Scientist: The target is a HicB-like antitoxin domain-containing protein from Pseudomonadota, and the binder is a 75-residue minibinder. No laboratory has measured any of this: the structures are modelled, and each effect is judged from how a structure prediction model scores the interface.

Target sequence: MFLYIAIHKDAETGYGVTVPSLPGCFSYGNTLNQAIEEVKQAILFHIEGMLEDGKEPETNQPALETLITNPDYAGAQWFGIEVNIDHLTFKPERFNVSWPKYILNKVDTYVSQTHDTRSNFLAKAALERINRTEQNVGIAK

Starting binder, the first baseline: SPASPLKVIDRAREAAKLLEADKKVFQVIARYFNGLTEEMIERVIKKLVEEYERRGGKKMTPREVKDLILKVVNE

Predicted structure:
């Protein structure tokens, strides 16, 4: 995955990095090389959080000319980086499941009333359950 | 209007300092401050600090911080 990054020299932290295509993705480092390596880890963490929220990262970058002229990034130095995201798939995969009809009927009624889909509701519910379980360290099920 | 990216980062650094947060918690704060107005950011920071103090200064996990921010935003 190719991304443009904006690097700002900061008197307190050395080098601050923002990722315009991933708003809110930020890193820093005492040297330029450290800041670049830290942003790769920040990008992976940010994308993982988006996928847990049922969102997909933007894979197309804004035109560099558009980024350079944006006053929100005035004074930034611009770089292109490559980050390996092969372990984070966001393409849909089809699979088969067998569920009790009673449960599936409840899901279908709910998503019809809320203008959602079976697939989206189930994916979010599974992620919410996994995240809640992982946060309950030391709690017996 | 949404706060600028640099203001979001500055406010997220301030919040992370107040919570004695690590890098991962800072990144969660910055992520979920993005797109918020300065007024909403201020409200969220106040709620985060109140929760941190209510816990007796126990550090909050990335997930706990995310859930609280989203709760405040969706009120």
């Amino acid at each position: 995955m190719f991304l443009y990054i904006a690097i700002h020299k900061d008197a307190e932290t050395g080098y601050g990095v923002t990722v315009p295509s991933l708003p809110g993705c930020f890193s820093y480092g005492n040297t330029l090389n450290q800041a670049i390596e830290e942003v790769k880890q920040a990008i992976l963490f940010h994308i993982e959080g988006m996928l847990e929220d049922g969102k997909e990262p933007e894979t197309n970058q804004p035109a560099l000319e558009t980024l350079i002229t944006n006053p929100d990034y005035a004074g930034a130095q611009w770089f292109g980086i490559e980050v390996n995201i092969d372990h984070l798939t966001f393409k849909p995969e089809r699979f088969n499941v067998s569920w009790p009809k009673y449960i599936l009927n409840k899901v279908d009624t709910y998503v019809s009333q809320t203008h959602d889909t079976r697939s989206n509701f189930l994916a979010k519910a599974a992620l919410e359950r996994i995240n809640r379980t992982e946060q309950n360290v030391g709690i017996a099920k | 209007s949404p706060a600028s990216p640099l203001k979001v980062i500055d406010r997220a650094r301030e919040a992370a300092k107040l919570l004695e947060a690590d890098k991962k918690v800072f990144q969660v704060i910055a992520r979920y401050f993005n797109g918020l107005t300065e007024e909403m950011i201020e409200r969220v920071i106040k709620k985060l600090v109140e929760e941190y103090e209510r816990r007796g200064g126990k550090k909050m996990t990335p997930r706990e911080v995310k859930d609280l921010i989203l709760k405040v935003v969706n009120e």

The first candidate carries Arg13Tyr, in the binder's helix 1. What does it do?

Colleague: It scores level with the baseline, so the baseline stays as it is. In the baseline, the binder's Arg13 forms a salt bridge with the target's Asp10. Tyr13 gives that up and rests against the target's Thr13 and Tyr28 instead. One reading is that the new aromatic contact roughly pays for the lost charge pair.

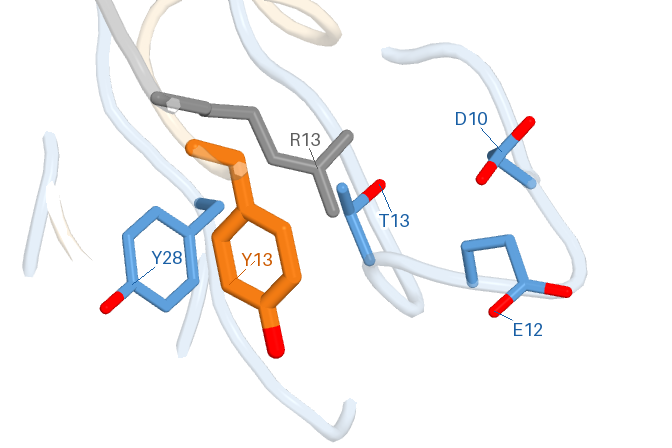
Close-up of Arg13Tyr, with the old side chain in gray, the new one in orange and the target's Asp10, Glu12, Thr13 and Tyr28 in blue. Here and below, any dashes link polar atoms that lie close in one sampled model; some don't hold up in repeat predictions, and the text doesn't count them.

Scientist: Now two substitutions together in helix 2, Ala30Ile and Tyr32Phe. How does that candidate fare?

Colleague: It is predicted to destabilize the complex by a large margin, and the baseline is kept. Before the change, the binder's Ala30 only grazes the target's Gly24, while Tyr32 hydrogen-bonds to the target's Asp53. Phe32 has no hydroxyl with which to keep that bond, and Ile30 is bulkier than alanine. Either could contribute, but the model places the variant without confidence, so its contacts can't settle the matter.

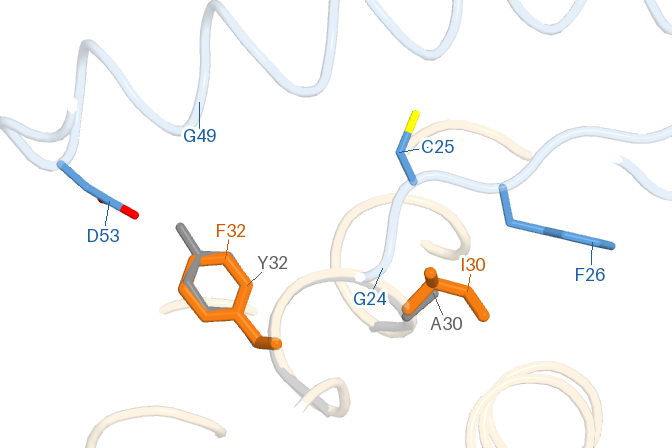
Close-up of Ala30Ile and Tyr32Phe, with the variant laid onto the earlier design's pose, near the target's Gly24, Cys25, Phe26, Gly49 and Asp53.

Scientist: Another pair: Leu6Arg in helix 1 and Asn34Tyr in the loop after helix 2. Is predicted binding stronger or weaker?

Colleague: Much stronger, and this candidate becomes the baseline. The old Leu6 makes only slight contact with the target's Asp72. Arg6 lies against the target's His8, and its side chain hydrogen-bonds to the backbone of Ala74. In the loop, Asn34 touches the target's Pro23 and Gly24; Tyr34 keeps both and adds Phe26. A larger, aromatic side chain plausibly suits that nonpolar patch, and arginine brings polar reach that leucine lacks. The two arrive together, so the gain can't be divided between them.

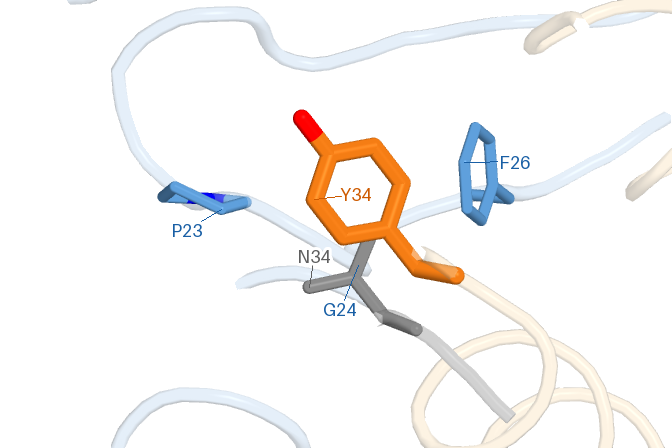
Close-up of Asn34Tyr beside the target's Pro23, Gly24 and Phe26.

Scientist: On that baseline, consider Lys24Phe with Arg31Asn, both in helix 2.

Colleague: This candidate scores below the baseline, which therefore stands. Phe24 still rests on the target's Phe45, just as Lys24 does. The visible difference is at position 31. Arg31 sits against the target's His46 and forms a salt bridge with Asp53, whereas the shorter, uncharged Asn31 has only weak contact with Pro23, Gly24 and His46. The binder's Lys66 also loses its own salt bridge with Asp53. Lost charge pairing is a likely reason, though the paired design leaves the share of Lys24Phe unknown.

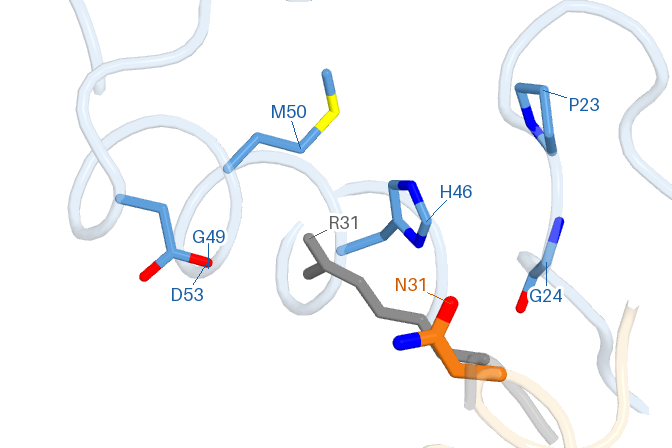
Close-up of Arg31Asn near the target's Pro23, Gly24, His46, Gly49, Met50 and Asp53.

Scientist: What about Pro5Lys, near the start of helix 1?

Colleague: Predicted binding is weaker, and the baseline doesn't move. Pro5 rests on the target's Asp72. Lys5 shifts to Thr18 and Tyr73, and no salt bridge with Asp72 appears, even though the charges are opposite. Nearby, the binder's Arg6 loses its contact with His8 and Ile9 loses Gly16. The cost may lie in those disturbed neighbours more than in position 5 itself.

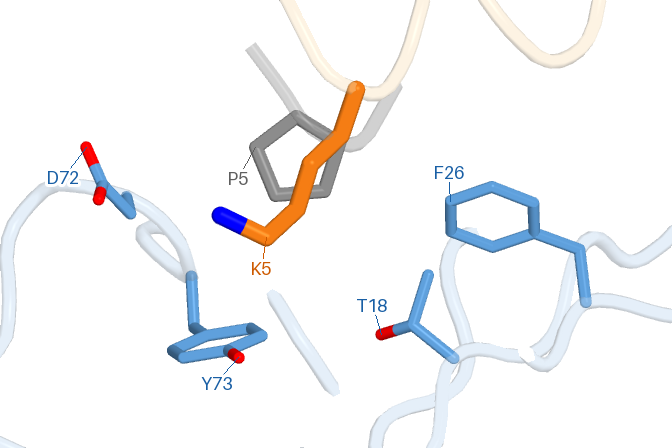
Close-up of Pro5Lys with the target's Thr18, Phe26, Asp72 and Tyr73.

Scientist: Then there is Lys23His in helix 2, combined with Lys66Ala in helix 4.

Colleague: The pair is predicted to destabilize the complex, so it isn't carried forward. Lys23 forms a salt bridge with the target's Glu38 and hydrogen-bonds to the backbone of Tyr28. His23 still touches Tyr28 and Glu38, and Ser27 as well, but without the salt bridge. Lys66 pairs with the target's Asp53, and Ala66 reaches nothing steadily. Both changes remove a positive charge facing an acidic residue, which probably hurts; how much each one costs is not separable here.

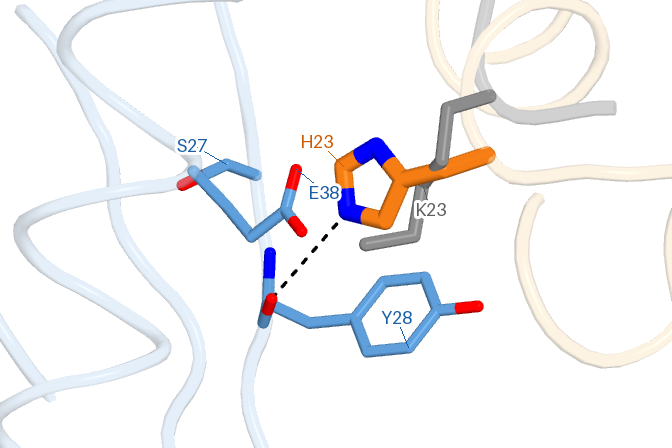
Close-up of Lys23His with the target's Ser27, Tyr28 and Glu38.

Scientist: Back in the loop after helix 2, how does Tyr34Trp do?

Colleague: It scores far below the baseline, and Tyr34 is retained. The listed contacts offer no explanation: Trp34 touches the same target residues as Tyr34, namely Pro23, Gly24 and Phe26. Tryptophan is larger and may fit less well, but that is only a guess.

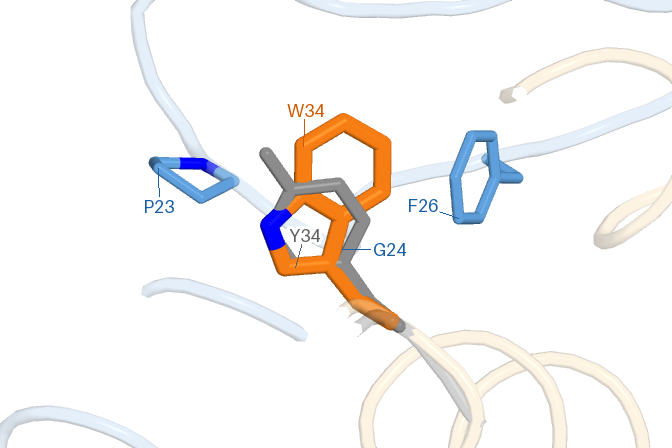
Close-up of Tyr34Trp against the target's Pro23, Gly24 and Phe26.

Scientist: Two substitutions in helix 1: Arg6Lys and Arg13Glu. What is the prediction?

Colleague: A large loss of predicted binding, leaving the baseline in place. Arg6 lies on the target's His8 and hydrogen-bonds to the backbone of Ala74; Lys6 holds no steady contact at all. Arg13 hydrogen-bonds to the backbone of the target's Thr13 and rests on Tyr28, and Glu13 keeps only Tyr28. Glu13 also puts a negative charge in the region of the target's Asp10, which is likely unfavourable. The pair doesn't reveal which change matters more.

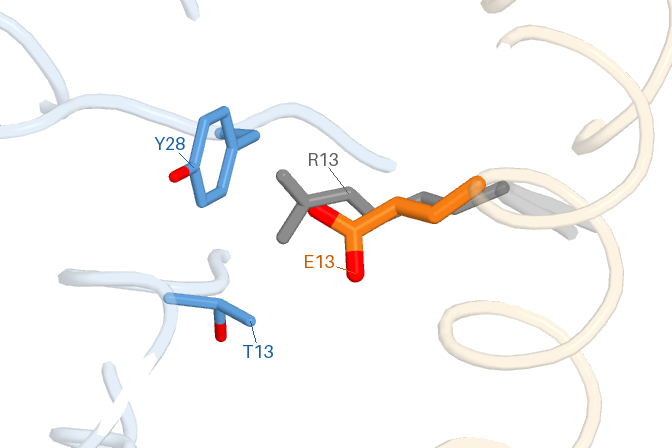
Close-up of Arg13Glu near the target's Thr13 and Tyr28.

Scientist: In the middle of helix 2, the candidate is Gln27Tyr.

Colleague: This one is predicted to stabilize the complex, a plain gain, and it becomes the new baseline. Gln27 rests on the target's Ala42 and Phe45. Tyr27 keeps both and extends to Gln41. The binder's Arg31 loses its salt bridge with Asp53, yet the balance is still favourable. Since this is a single substitution, the gain belongs to it, probably because an aromatic ring covers more of this largely nonpolar surface than glutamine does.

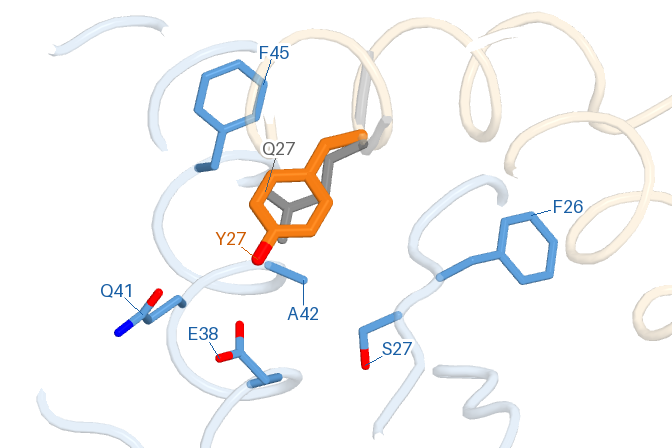
Close-up of Gln27Tyr with the target's Phe26, Ser27, Glu38, Gln41, Ala42 and Phe45.

Scientist: With Tyr27 in the baseline, what happens on Asp22Gln, in the loop between helices 1 and 2?

Colleague: The candidate scores below the baseline and is set aside. Asp22 has only a light touch on the target's Ala140 and Lys141, and Gln22 has no steady contact. Asp22 carries a negative charge near a lysine, so losing that attraction is a reasonable, if modest, explanation.

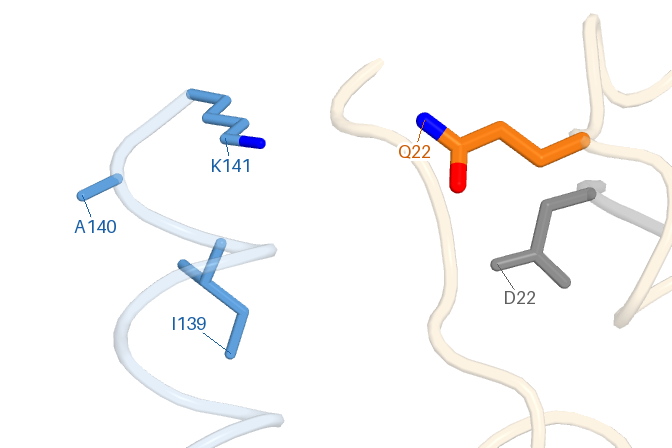
Close-up of Asp22Gln with the target's Ile139, Ala140 and Lys141.

Scientist: And Ile9Thr in helix 1 together with Pro62Thr in helix 4?

Colleague: Predicted binding is weaker, and the baseline remains. Ile9 sits firmly on the target's Gly16 and Phe26. Thr9 is near those two and Val17, Thr18 and Ser27, but only loosely. Pro62 has no steady contact to lose, and Thr62 just grazes Phe45. The smaller, more polar threonine at position 9 is the likelier source of the loss, although the pairing prevents certainty.

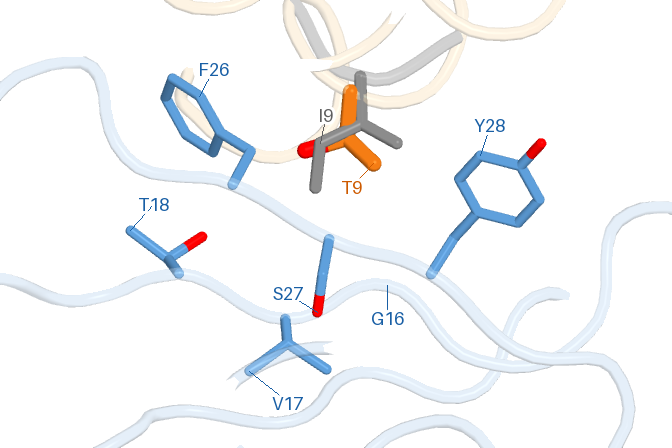
Close-up of Ile9Thr among the target's Gly16, Val17, Thr18, Phe26, Ser27 and Tyr28.

Scientist: Position 34 again, this time Tyr34Leu. Does a nonpolar chain without a ring serve there?

Colleague: Not according to the prediction, which puts it far below the baseline. Tyr34 stays. As with tryptophan, the contact list is unchanged: Leu34 still meets the target's Pro23, Gly24 and Phe26. So touching those residues isn't enough, and the contacts don't show what tyrosine does better.

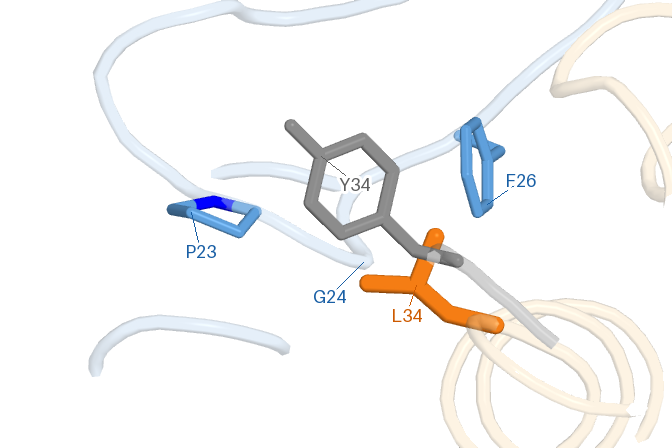
Close-up of Tyr34Leu beside the target's Pro23, Gly24 and Phe26.

Scientist: Consider Lys66Asp in helix 4, on its own.

Colleague: It is predicted to destabilize the complex, so Lys66 is kept. Lys66 forms a salt bridge with the target's Asp53, while Asp66 makes no steady contact. Replacing the positive partner with a second negative charge would turn attraction into repulsion, which fits the loss. The binder's Arg31 also leaves the target's His46.

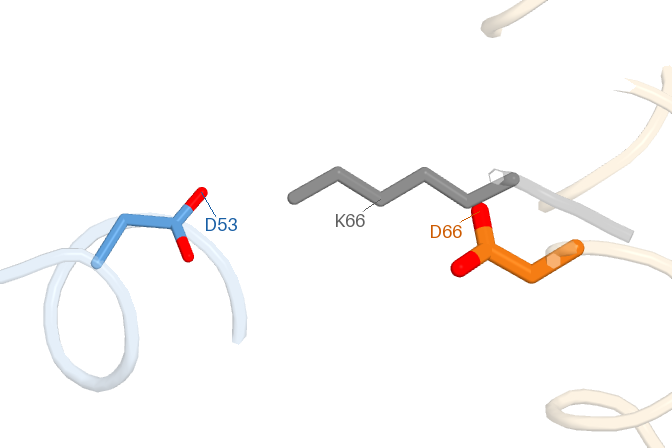
Close-up of Lys66Asp near the target's Asp53.

Scientist: Two changes in helix 2: Phe26His and Arg31Ala. Where does that candidate land?

Colleague: Far below the baseline, which is unchanged. The binder's Phe26 rests on the target's Ser27 and Tyr28. Arg31 lies on His46 and hydrogen-bonds to the backbone of Pro23, though it also sits close to the like-charged Lys55. The model doesn't place the variant reliably, so no replacement contacts can be trusted. Losing a nonpolar ring and a long charged chain could each hurt, and this pair can't rank them.

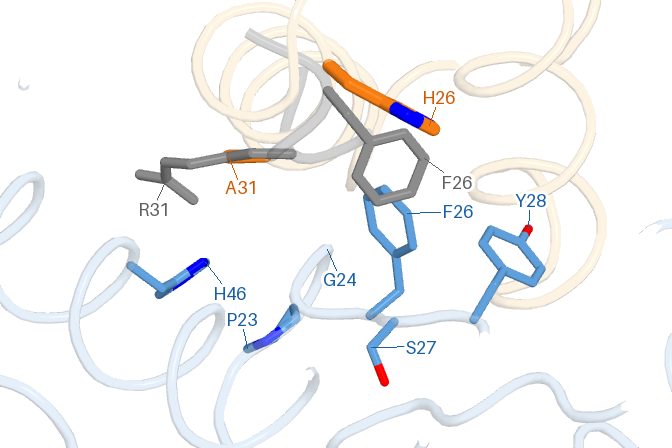
Close-up of Phe26His and Arg31Ala with the target's Pro23, Gly24, Phe26, Ser27, Tyr28 and His46.

Scientist: Take the binder's position 26 by itself, then: Phe26Glu.

Colleague: Predicted binding is much weaker, and Phe26 stays. Glu26 gives up the target's Ser27 and Tyr28 and lies against the target's own Phe26. The binder's Arg13 also loses its hydrogen bond to the backbone of Thr13. A charged side chain facing an aromatic surface is probably a poor match.

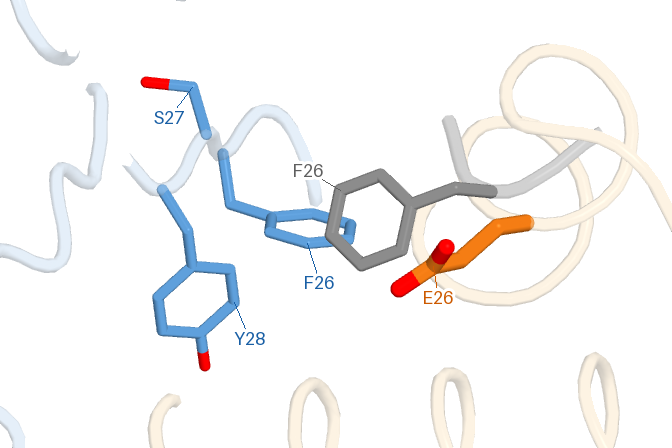
Close-up of the binder's Phe26Glu with the target's Phe26, Ser27 and Tyr28.

Scientist: What does Asp22Trp do in the loop between helices 1 and 2?

Colleague: It scores below the baseline, so Asp22 remains. This happens despite added contact: Trp22 rests properly on the target's Ala140, where Asp22 only brushes Ala140 and Lys141, and the binder's Tyr27 gains a hydrogen bond to Glu38. Like glutamine, tryptophan lacks the negative charge near Lys141, which may be what counts.

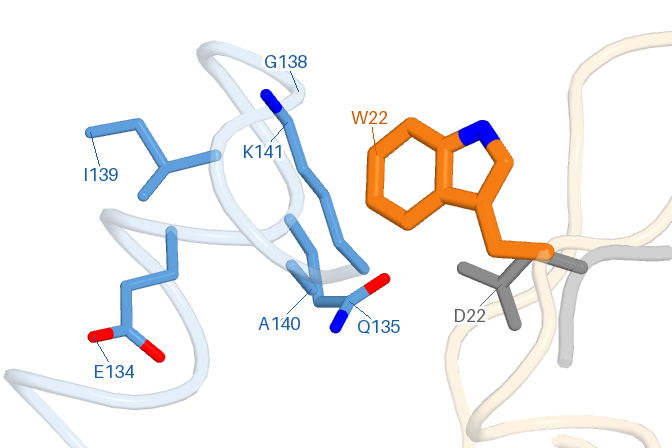
Close-up of Asp22Trp with the target's Glu134, Gln135, Gly138, Ile139, Ala140 and Lys141.

Scientist: And Phe26Gly, in helix 2?

Colleague: That is predicted to destabilize the complex severely, and the baseline holds. Gly26 has no side chain to replace the ring on the target's Ser27 and Tyr28, and it makes no steady contact. The binder's Ile9 loses Gly16 too. Arg31 regains a salt bridge with Asp53, but this doesn't compensate. Glycine also tends to loosen a helix, which may add to the cost.

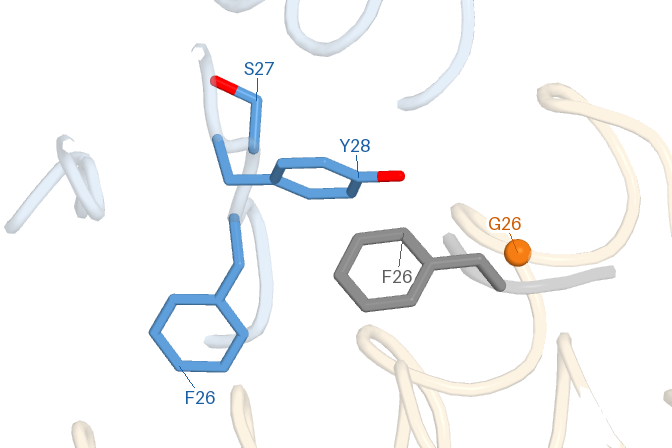
Close-up of the binder's Phe26Gly with the target's Phe26, Ser27 and Tyr28.

Scientist: Which design is the overall best, then?

Colleague: The one carrying Leu6Arg, Asn34Tyr and Gln27Tyr. It scores far above the starting design, and its modelled interface is confident.

Best design: SPASPRKVIDRAREAAKLLEADKKVFYVIARYFYGLTEEMIERVIKKLVEEYERRGGKKMTPREVKDLILKVVNE

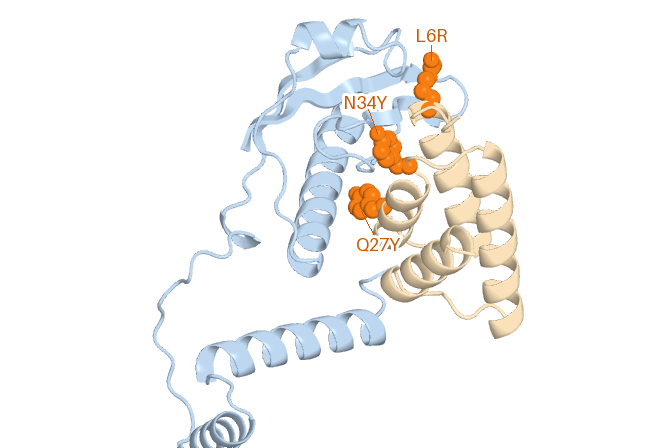
The whole final complex, with the target in pale blue, the binder in pale orange and the side chains that differ from the start as orange spheres.

Scientist: So what does this target want from a binder?

Colleague: The predictions favor a nonpolar, aromatic centre ringed by well-placed charges. At the centre, the binder's Phe26 covers the target's Ser27 and Tyr28; glutamate and glycine each fail badly there alone, as does histidine alongside Arg31Ala. Tyr27 suits the target's Gln41, Ala42 and Phe45 better than glutamine. Position 34 favors tyrosine specifically, since tryptophan and leucine both lose heavily while touching the same residues. Ile9 appears to want a nonpolar chain, though its threonine test is paired.

Around that centre, Lys66 should stay positive to meet the target's Asp53, and Lys23 probably should for Glu38. Asp22 is best left acidic near Lys141. Arg6 looks useful beside the target's His8 and Asp10, but it is only ever tested in pairs. Arg31 also seems worth keeping, with the same doubt. Position 13 tolerates tyrosine in the starting design, while glutamate there belongs to a pair that does badly. Pro5 is better left than changed to lysine.

What to avoid is polar or missing side chains at the centre, reversed charges at the rim, and the assumption that more contact means stronger predicted binding: Asp22Trp gains contact and still scores lower.